Side-chain replacements in a nanobody against a DUF4170 protein

A helical tryptophan marks the binding site on this DUF4170 domain-containing protein from Acetobacteraceae, with loop and strand residues completing the surface. All structures and binding effects described here are computed, and none is measured.

Target sequence: MNDPLASREIWVVWGGIFRDTSFTDLEAGTEELHGPFHSLADAEKVWLERMRRMVDIASHRLFVLRAVPAAGNTP

Starting nanobody sequence: EVQLVESGGGLVQPGGSLRLSCAASGGTLSNSFAGWFRQAPGKEREFVAAITMRFGITAYADSVKGRFTISADNSKNTAYLQMNSLKPEDTAVYYCAKLQPDSDPDWGQGTLVTVSS

This is the structural model for those sequences.
């Protein structure tokens, strides 16, 4: 859900189960991506719903990430 | 490094109520999530409730929905769990946690809730 007014907030929740706790390589088939969201509140809500099941899995991490349009494109 | 201290646990009859508190020190709960988890003897720790400290958005385990209410007071750096209509299956050690997306949780030491039949 892209907003042509590129100054609007775009958020995603991304991650999965990583091969180890350095969080550099995802275990195959575990990647998850949620979004886009247009507010931090919506992203945090989804993070909370996912985290509740995964908090005890040390190699699992979900990040709340703010996205911007690529390279200088104007609205 | 935040330190979390739970209080409010105890013995209560079925149908009763308790209010748990989780006070943070050495750091803030703001910009994070506060959560409650519980572990009964011989069982895995399970999620109970959580709240976003920024927005007050809540989530609950199905087994407690409608009976438990999580809330927070940023000015006191404290999260609360109001537990109503308690059942024997709610008996557990309740742990408070500070949760955030890019790091491991900080855990409290736990407070025991016993619901005697």
């Amino acid at each position: 859900m892209n907003d042509p007014l590129a100054s609007r907030e775009i958020w995603v929740v991304w991650g999965g189960i990583f091969r180890d706790t350095s969080f550099t390589d995802l275990e195959a088939g575990t990647e998850e991506l949620h979004g886009p969201f247009h507010s931090l509140a919506d992203a945090e809500k989804v993070w909370l719903e996912r985290m509740r099941r995964m908090v005890d899995i040390a190699s699992h991490r979900l990040f709340v990430l703010r996205a911007v349009p690529a390279a200088g494109n104007t609205p | 490094e935040v330190q979390l201290v739970e209080s409010g646990g105890g013995l209560v009859q079925p149908g009763g109520s308790l209010r748990l508190s989780c006070a943070a020190s050495g750091g803030t709960l703001s910009n994070s999530f506060a959560g409650w988890f519980r572990q009964a003897p011989g069982k895995e720790r399970e999620f109970v409730a959580a709240i976003t400290m920024r927005f007050g958005i809540t989530a609950y385990a199905d087994s407690v929905k409608g009976r438990f209410t999580i809330s927070a007071d940023n000015s006191k750096n404290t999260a609360y769990l109001q537990m109503n209509s308690l059942k024997p299956e709610d008996t557990a050690v309740y742990y408070c946690a500070k949760l955030q997306p890019d790091s491991d949780p900080d855990w409290g030491q736990g407070t025991l809730v016993t619901v005697s039949s």

Numbering is sequential along each chain rather than by an antibody convention. Initially, binder Phe33, Leu99 and Pro101 lie against target Trp47, while binder Arg45, Arg54 and Asp104 form salt bridges with target Asp56, Glu44 and Arg61, respectively. Each candidate alters the parent sequence, meaning the best design so far.

(1) With P101F and D104Q in CDR3, the predicted hold on the target is much firmer. Phe101 keeps proline's contacts with target Trp47 and Val64 and also reaches Glu44, plausibly covering more of the helix. Gln104 exchanges the salt bridge to target Arg61 for packing and a backbone hydrogen bond at target Ala58. This candidate cannot apportion the gain, and both replacements enter the parent sequence.

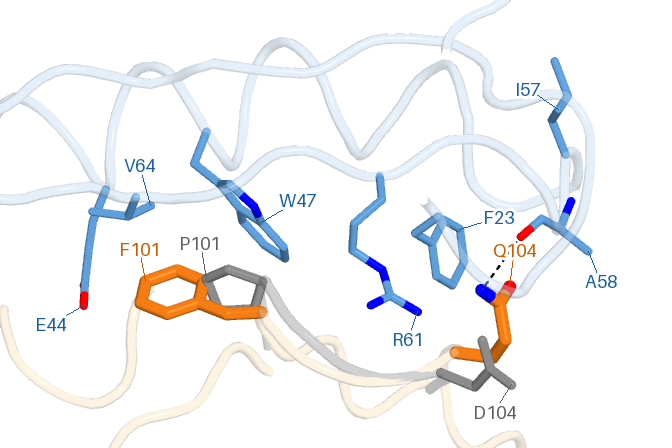
P101F and D104Q near target Glu44, Trp47, Ala58, Arg61 and Val64, with old side chains gray, new ones orange and target residues blue. Only one of the repeated predictions is pictured each time, with dashes for its possible hydrogen bonds; the text counts only contacts that most of the models share.

(2) F101L produces looser predicted binding than the parent sequence. Leucine still meets target Trp47 and Val64 but no longer reaches Glu44, suggesting that hydrophobicity alone cannot substitute for the broad ring. Phe101 stays.

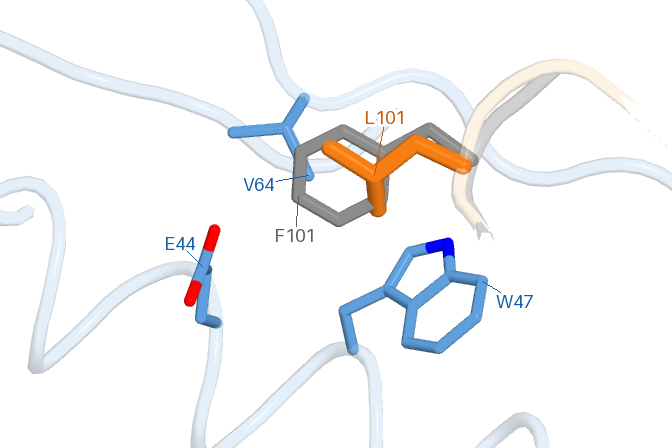
F101L with target Glu44, Trp47 and Val64.

(3) Applied to the parent sequence, D102G in CDR3 is predicted to favor binding. Asp102 only grazes target Arg61, whereas Gly102 makes a backbone-to-backbone hydrogen bond with target Leu62. Removing the side chain probably lets the loop approach this strand. Binder Pro105 also gains contact with target Met51, although binder Tyr60 loses its hydrogen bond to target Arg52. Gly102 is carried forward.

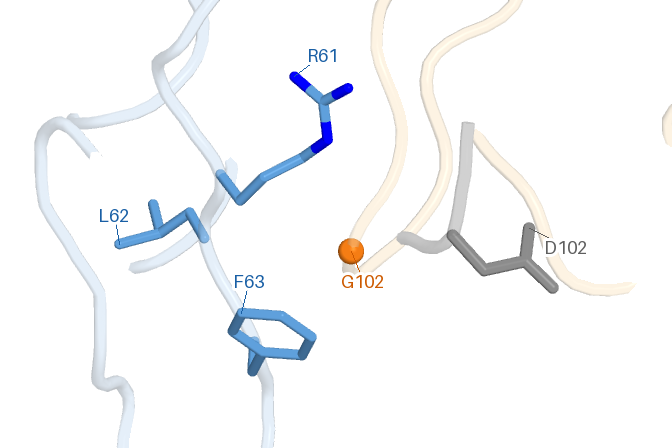
D102G beside target Arg61, Leu62 and Phe63.

(4) With F33E in CDR1 and L99I in CDR3, the modelled grip is far weaker. In the parent sequence, Phe33 rests on target Glu44, Trp47 and Leu48, and Leu99 on Trp47. The candidate cannot be placed reliably, so its contacts are unknown. A carboxylate may be ill suited to this largely nonpolar patch beside a target acid, but neither replacement is isolated. Both are dropped.

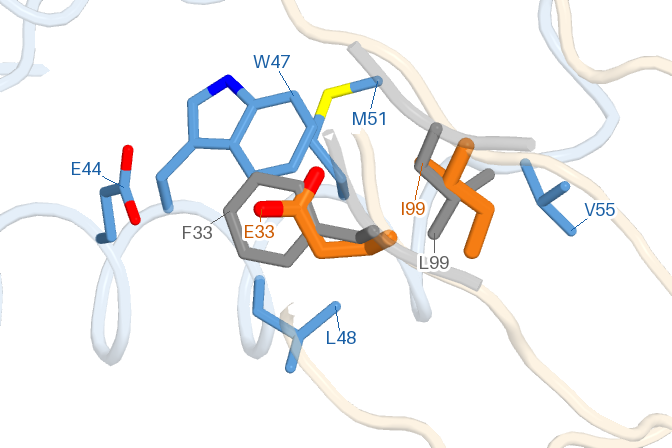
F33E and L99I with target Glu44, Trp47, Leu48, Met51 and Val55.

(5) F33L with A50G in CDR2 yields looser computed binding. Leu33 keeps target Trp47 and Leu48 but gives up Glu44, and Gly50 scarcely reaches the Leu48 that alanine lies against. New contacts from binder Arg54 and Ala59 apparently fail to offset the reduced coverage of the helix. The parent sequence is unchanged.

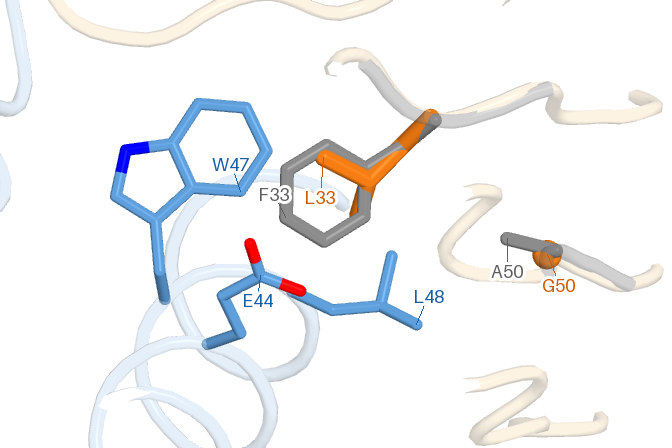
F33L and A50G facing target Glu44, Trp47 and Leu48.

(6) P105W in CDR3 strongly disfavors binding in the prediction. Tryptophan touches target Met51 and Val55, as proline does. Elsewhere, binder Leu99 and Phe101 gain contacts while Phe33 loses target Glu44. These shifts hardly explain so large a penalty; added bulk or the loss of proline's backbone constraint may be responsible. Pro105 remains.

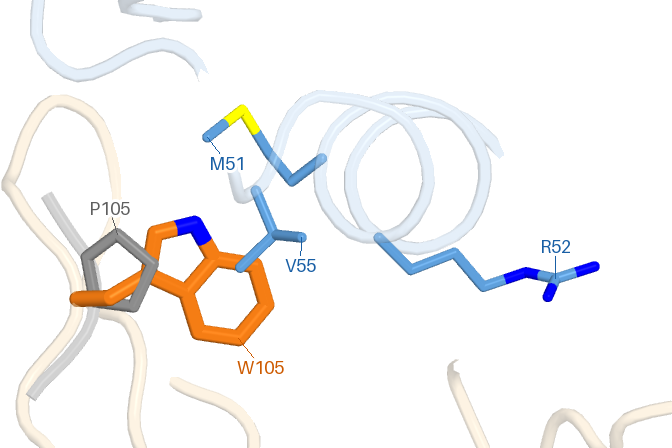
P105W near target Met51, Arg52 and Val55.

(7) Judged against the parent sequence, the CDR3 replacement Q100H has a looser predicted hold. Both side chains merely brush target Trp47, and binder Gln104 gains a hydrogen bond to the backbone of target His60. The contacts do not account for the decline, and Gln100 is kept.

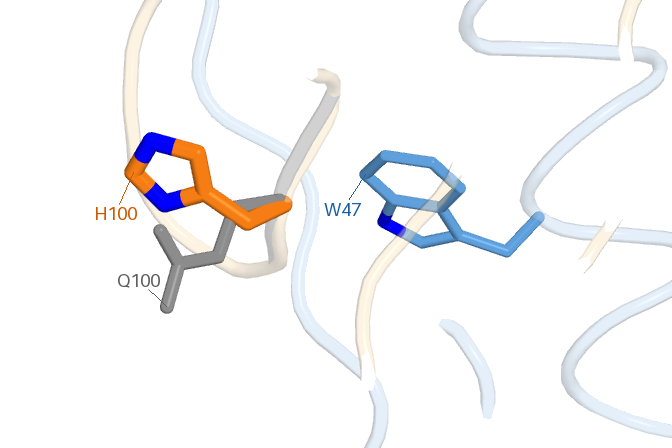
Q100H next to target Trp47.

(8) F33W together with L99V gives much looser modelled binding. Trp33 keeps target Trp47 and Leu48, leaves Glu44 and extends to Met51, Arg52 and Val55. Val99 touches target Met51 instead of Trp47. The wider reach of the indole may come at the cost of a close fit around target Trp47, although either replacement could be responsible. Neither is adopted.

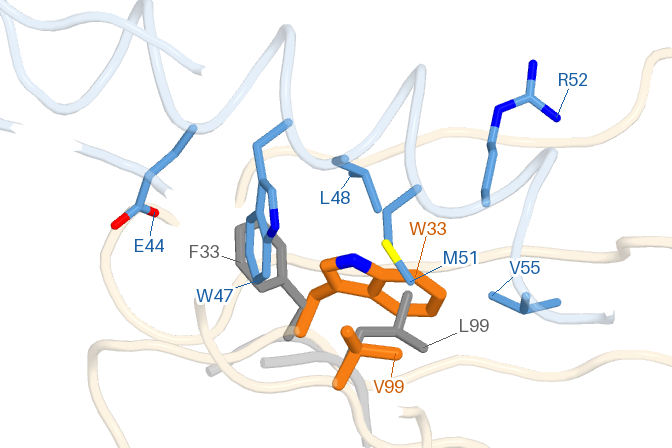
F33W and L99V among target Glu44, Trp47, Leu48, Met51, Arg52 and Val55.

(9) G56K in CDR2 is predicted to be roughly binding-neutral. Neither glycine nor lysine contacts the target consistently, so the added charge presumably faces solvent. The parent sequence retains Gly56.

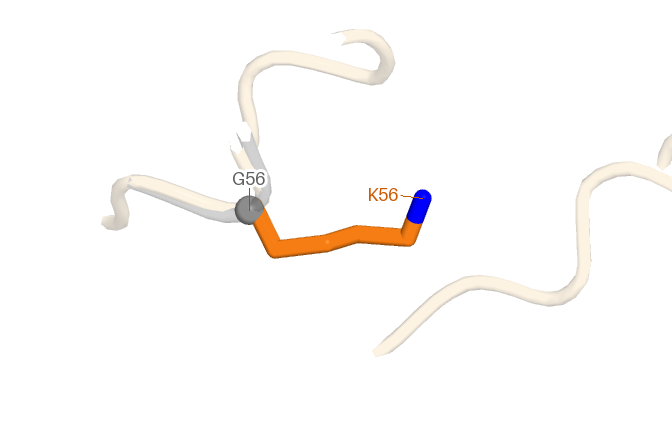
G56K, with no target residue close enough to be drawn.

(10) With Q100V and S103D in CDR3, the expected hold is neither appreciably firmer nor looser. Before and after, position 100 only skims target Trp47, and position 103 is marginal to target Met51 and Arg61. The new aspartate forms no salt bridge with that arginine, consistent with a peripheral location. The pair is not carried forward.

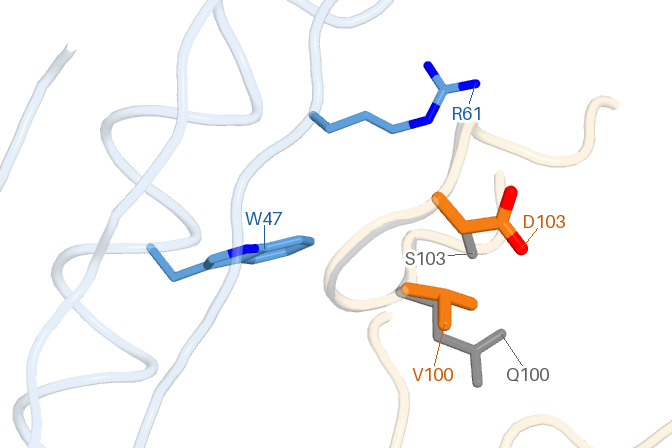
Q100V and S103D with target Trp47 and Arg61.

(11) Q104N produces about equivalent predicted binding. In the current parent sequence, Gln104 lies against target Ala58 and Arg61 and hydrogen-bonds to the latter. The shorter asparagine no longer packs against Arg61 but keeps that bond and the Ala58 contact, adding a bond to the Ala58 backbone. Either neutral amide seems to serve, and Gln104 stays.

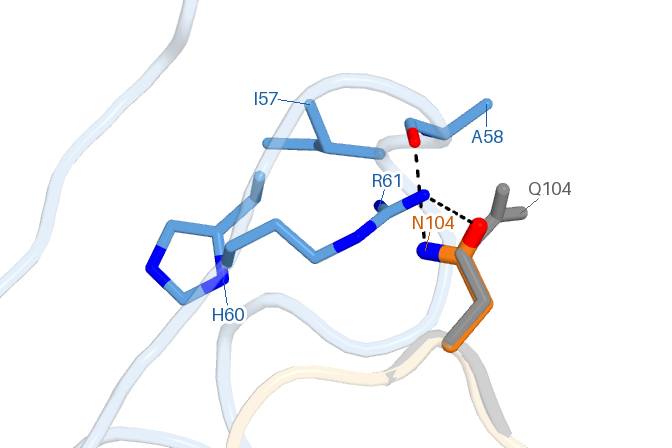
Q104N near target Ile57, Ala58, His60 and Arg61.

(12) Applied to the parent sequence, G102N is computed to disfavor binding strongly. The backbone pairing with target Leu62 gives way to a backbone hydrogen bond involving target Arg61, and binder Pro105 loses target Met51. As with aspartate, a side chain here appears to prevent close pairing with the strand. Gly102 is retained.

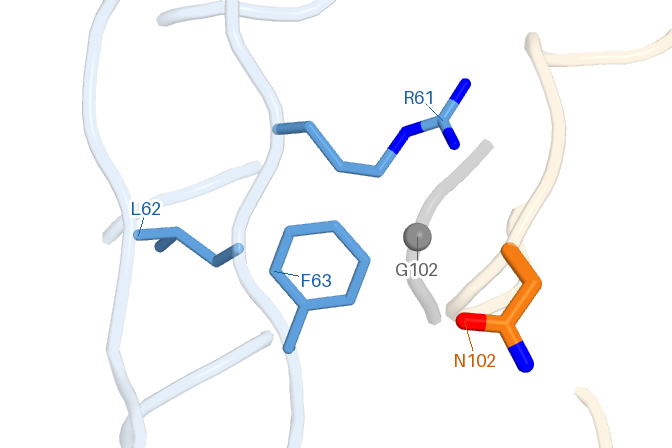
G102N beside target Arg61, Leu62 and Phe63.

(13) With the reversion F101P, the predicted hold is far looser. Like leucine, proline contacts target Trp47 and Val64 but misses Glu44. This single replacement supports a substantial contribution from the phenyl ring to the gain in candidate 1, and Phe101 is kept.

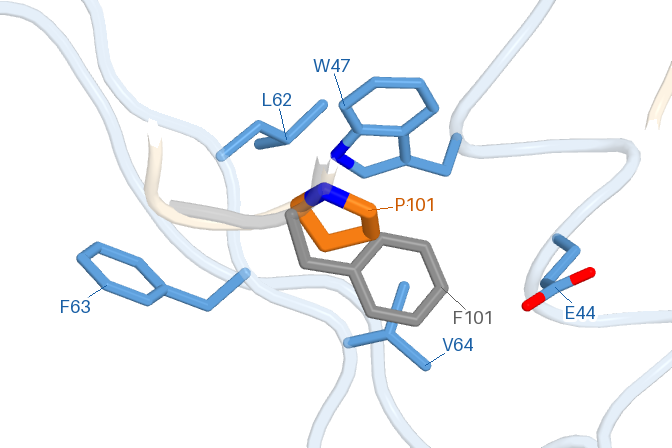
F101P with target Glu44, Trp47, Leu62, Phe63 and Val64.

(14) F101Y combined with Q104D results in much looser computed binding. Tyr101 preserves the ring's three contacts and adds a hydrogen bond to target Glu44. Asp104 restores the salt bridge to target Arg61 but abandons Ala58, and binder Pro105 loses target Met51. The new polar interactions may not repay the cost of shedding water. Both replacements are discarded.

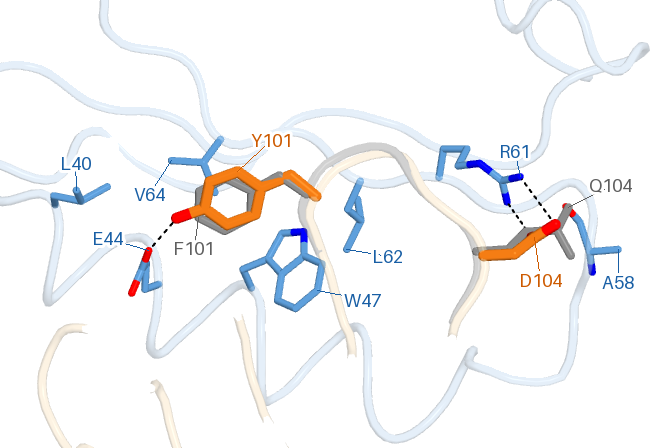
F101Y and Q104D near target Glu44, Trp47, Ala58, Arg61 and Val64.

(15) Q104D alone disfavors predicted binding. A salt bridge to target Arg61 replaces glutamine's hydrogen bond and its packing against target Ala58 and Arg61. Both amides tested touch Ala58, so that contact may matter more than charge pairing. The penalty is smaller than in candidate 14, implying that Tyr101 adds a cost there. Gln104 remains.

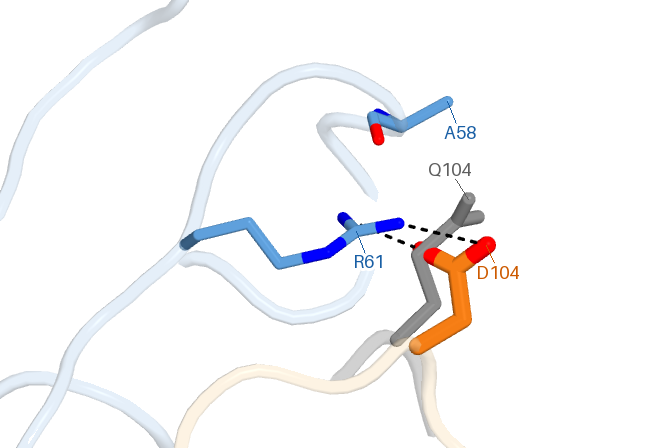
Q104D beside target Ala58 and Arg61.

(16) Judged against the parent sequence, the CDR2 replacement T52S has a firmer modelled hold. Threonine makes only glancing contact with target Glu44, whereas serine hydrogen-bonds to it, perhaps because the hydroxyl orients more freely without the methyl group. Binder Phe101 additionally reaches target Leu40. Ser52 is carried forward.

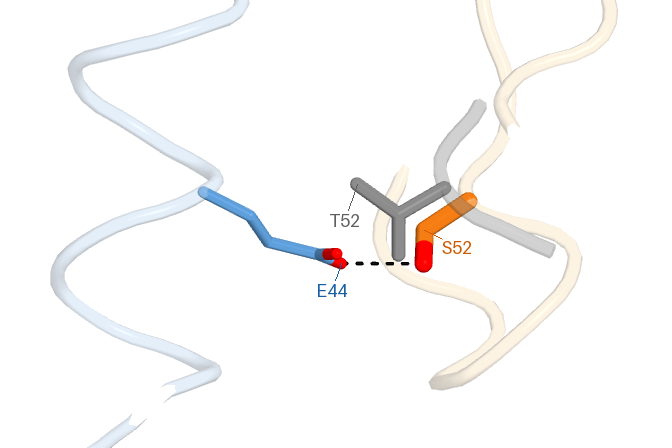
T52S next to target Glu44.

The best design overall carries T52S, P101F, D102G and D104Q. Its interface is confidently modelled, and its predicted binding is far stronger than that of the starting nanobody.

Final sequence: EVQLVESGGGLVQPGGSLRLSCAASGGTLSNSFAGWFRQAPGKEREFVAAISMRFGITAYADSVKGRFTISADNSKNTAYLQMNSLKPEDTAVYYCAKLQFGSQPDWGQGTLVTVSS

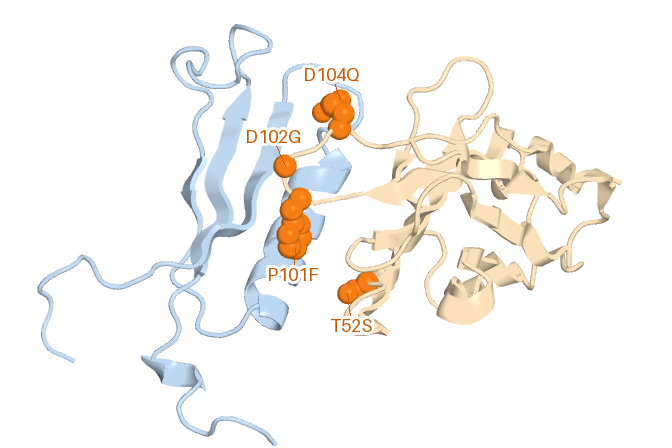
The final complex, with the target pale blue, the binder pale orange and side chains that differ from the start as orange spheres.

For this target, the predictions favor close nonpolar coverage around its Trp47, supplemented by well-placed hydrogen bonds. The binder is best served by phenylalanine at 101, spanning target Leu40, Glu44, Trp47 and Val64, and glycine at 102, pairing with the backbone of target Leu62. They also favor a neutral amide at 104 near target Ala58 and Arg61, proline at 105 over target Met51 and Val55, and serine at 52 facing target Glu44. Binder Phe33, Ala50 and Leu99 appear worth preserving, although they are varied only in pairs. The framework contacts of binder Phe37, Arg45, Phe47 and Trp107 with target Arg52, Val55 and Asp56 persist but are untested, as are those of binder Arg54, Phe55 and Ile57 with the helix. Binder positions 56 and 103 look tolerant. The predictions argue against leucine, proline and probably tyrosine at 101, aspartate or asparagine at 102, aspartate at 104, tryptophan at 105 and histidine at 100.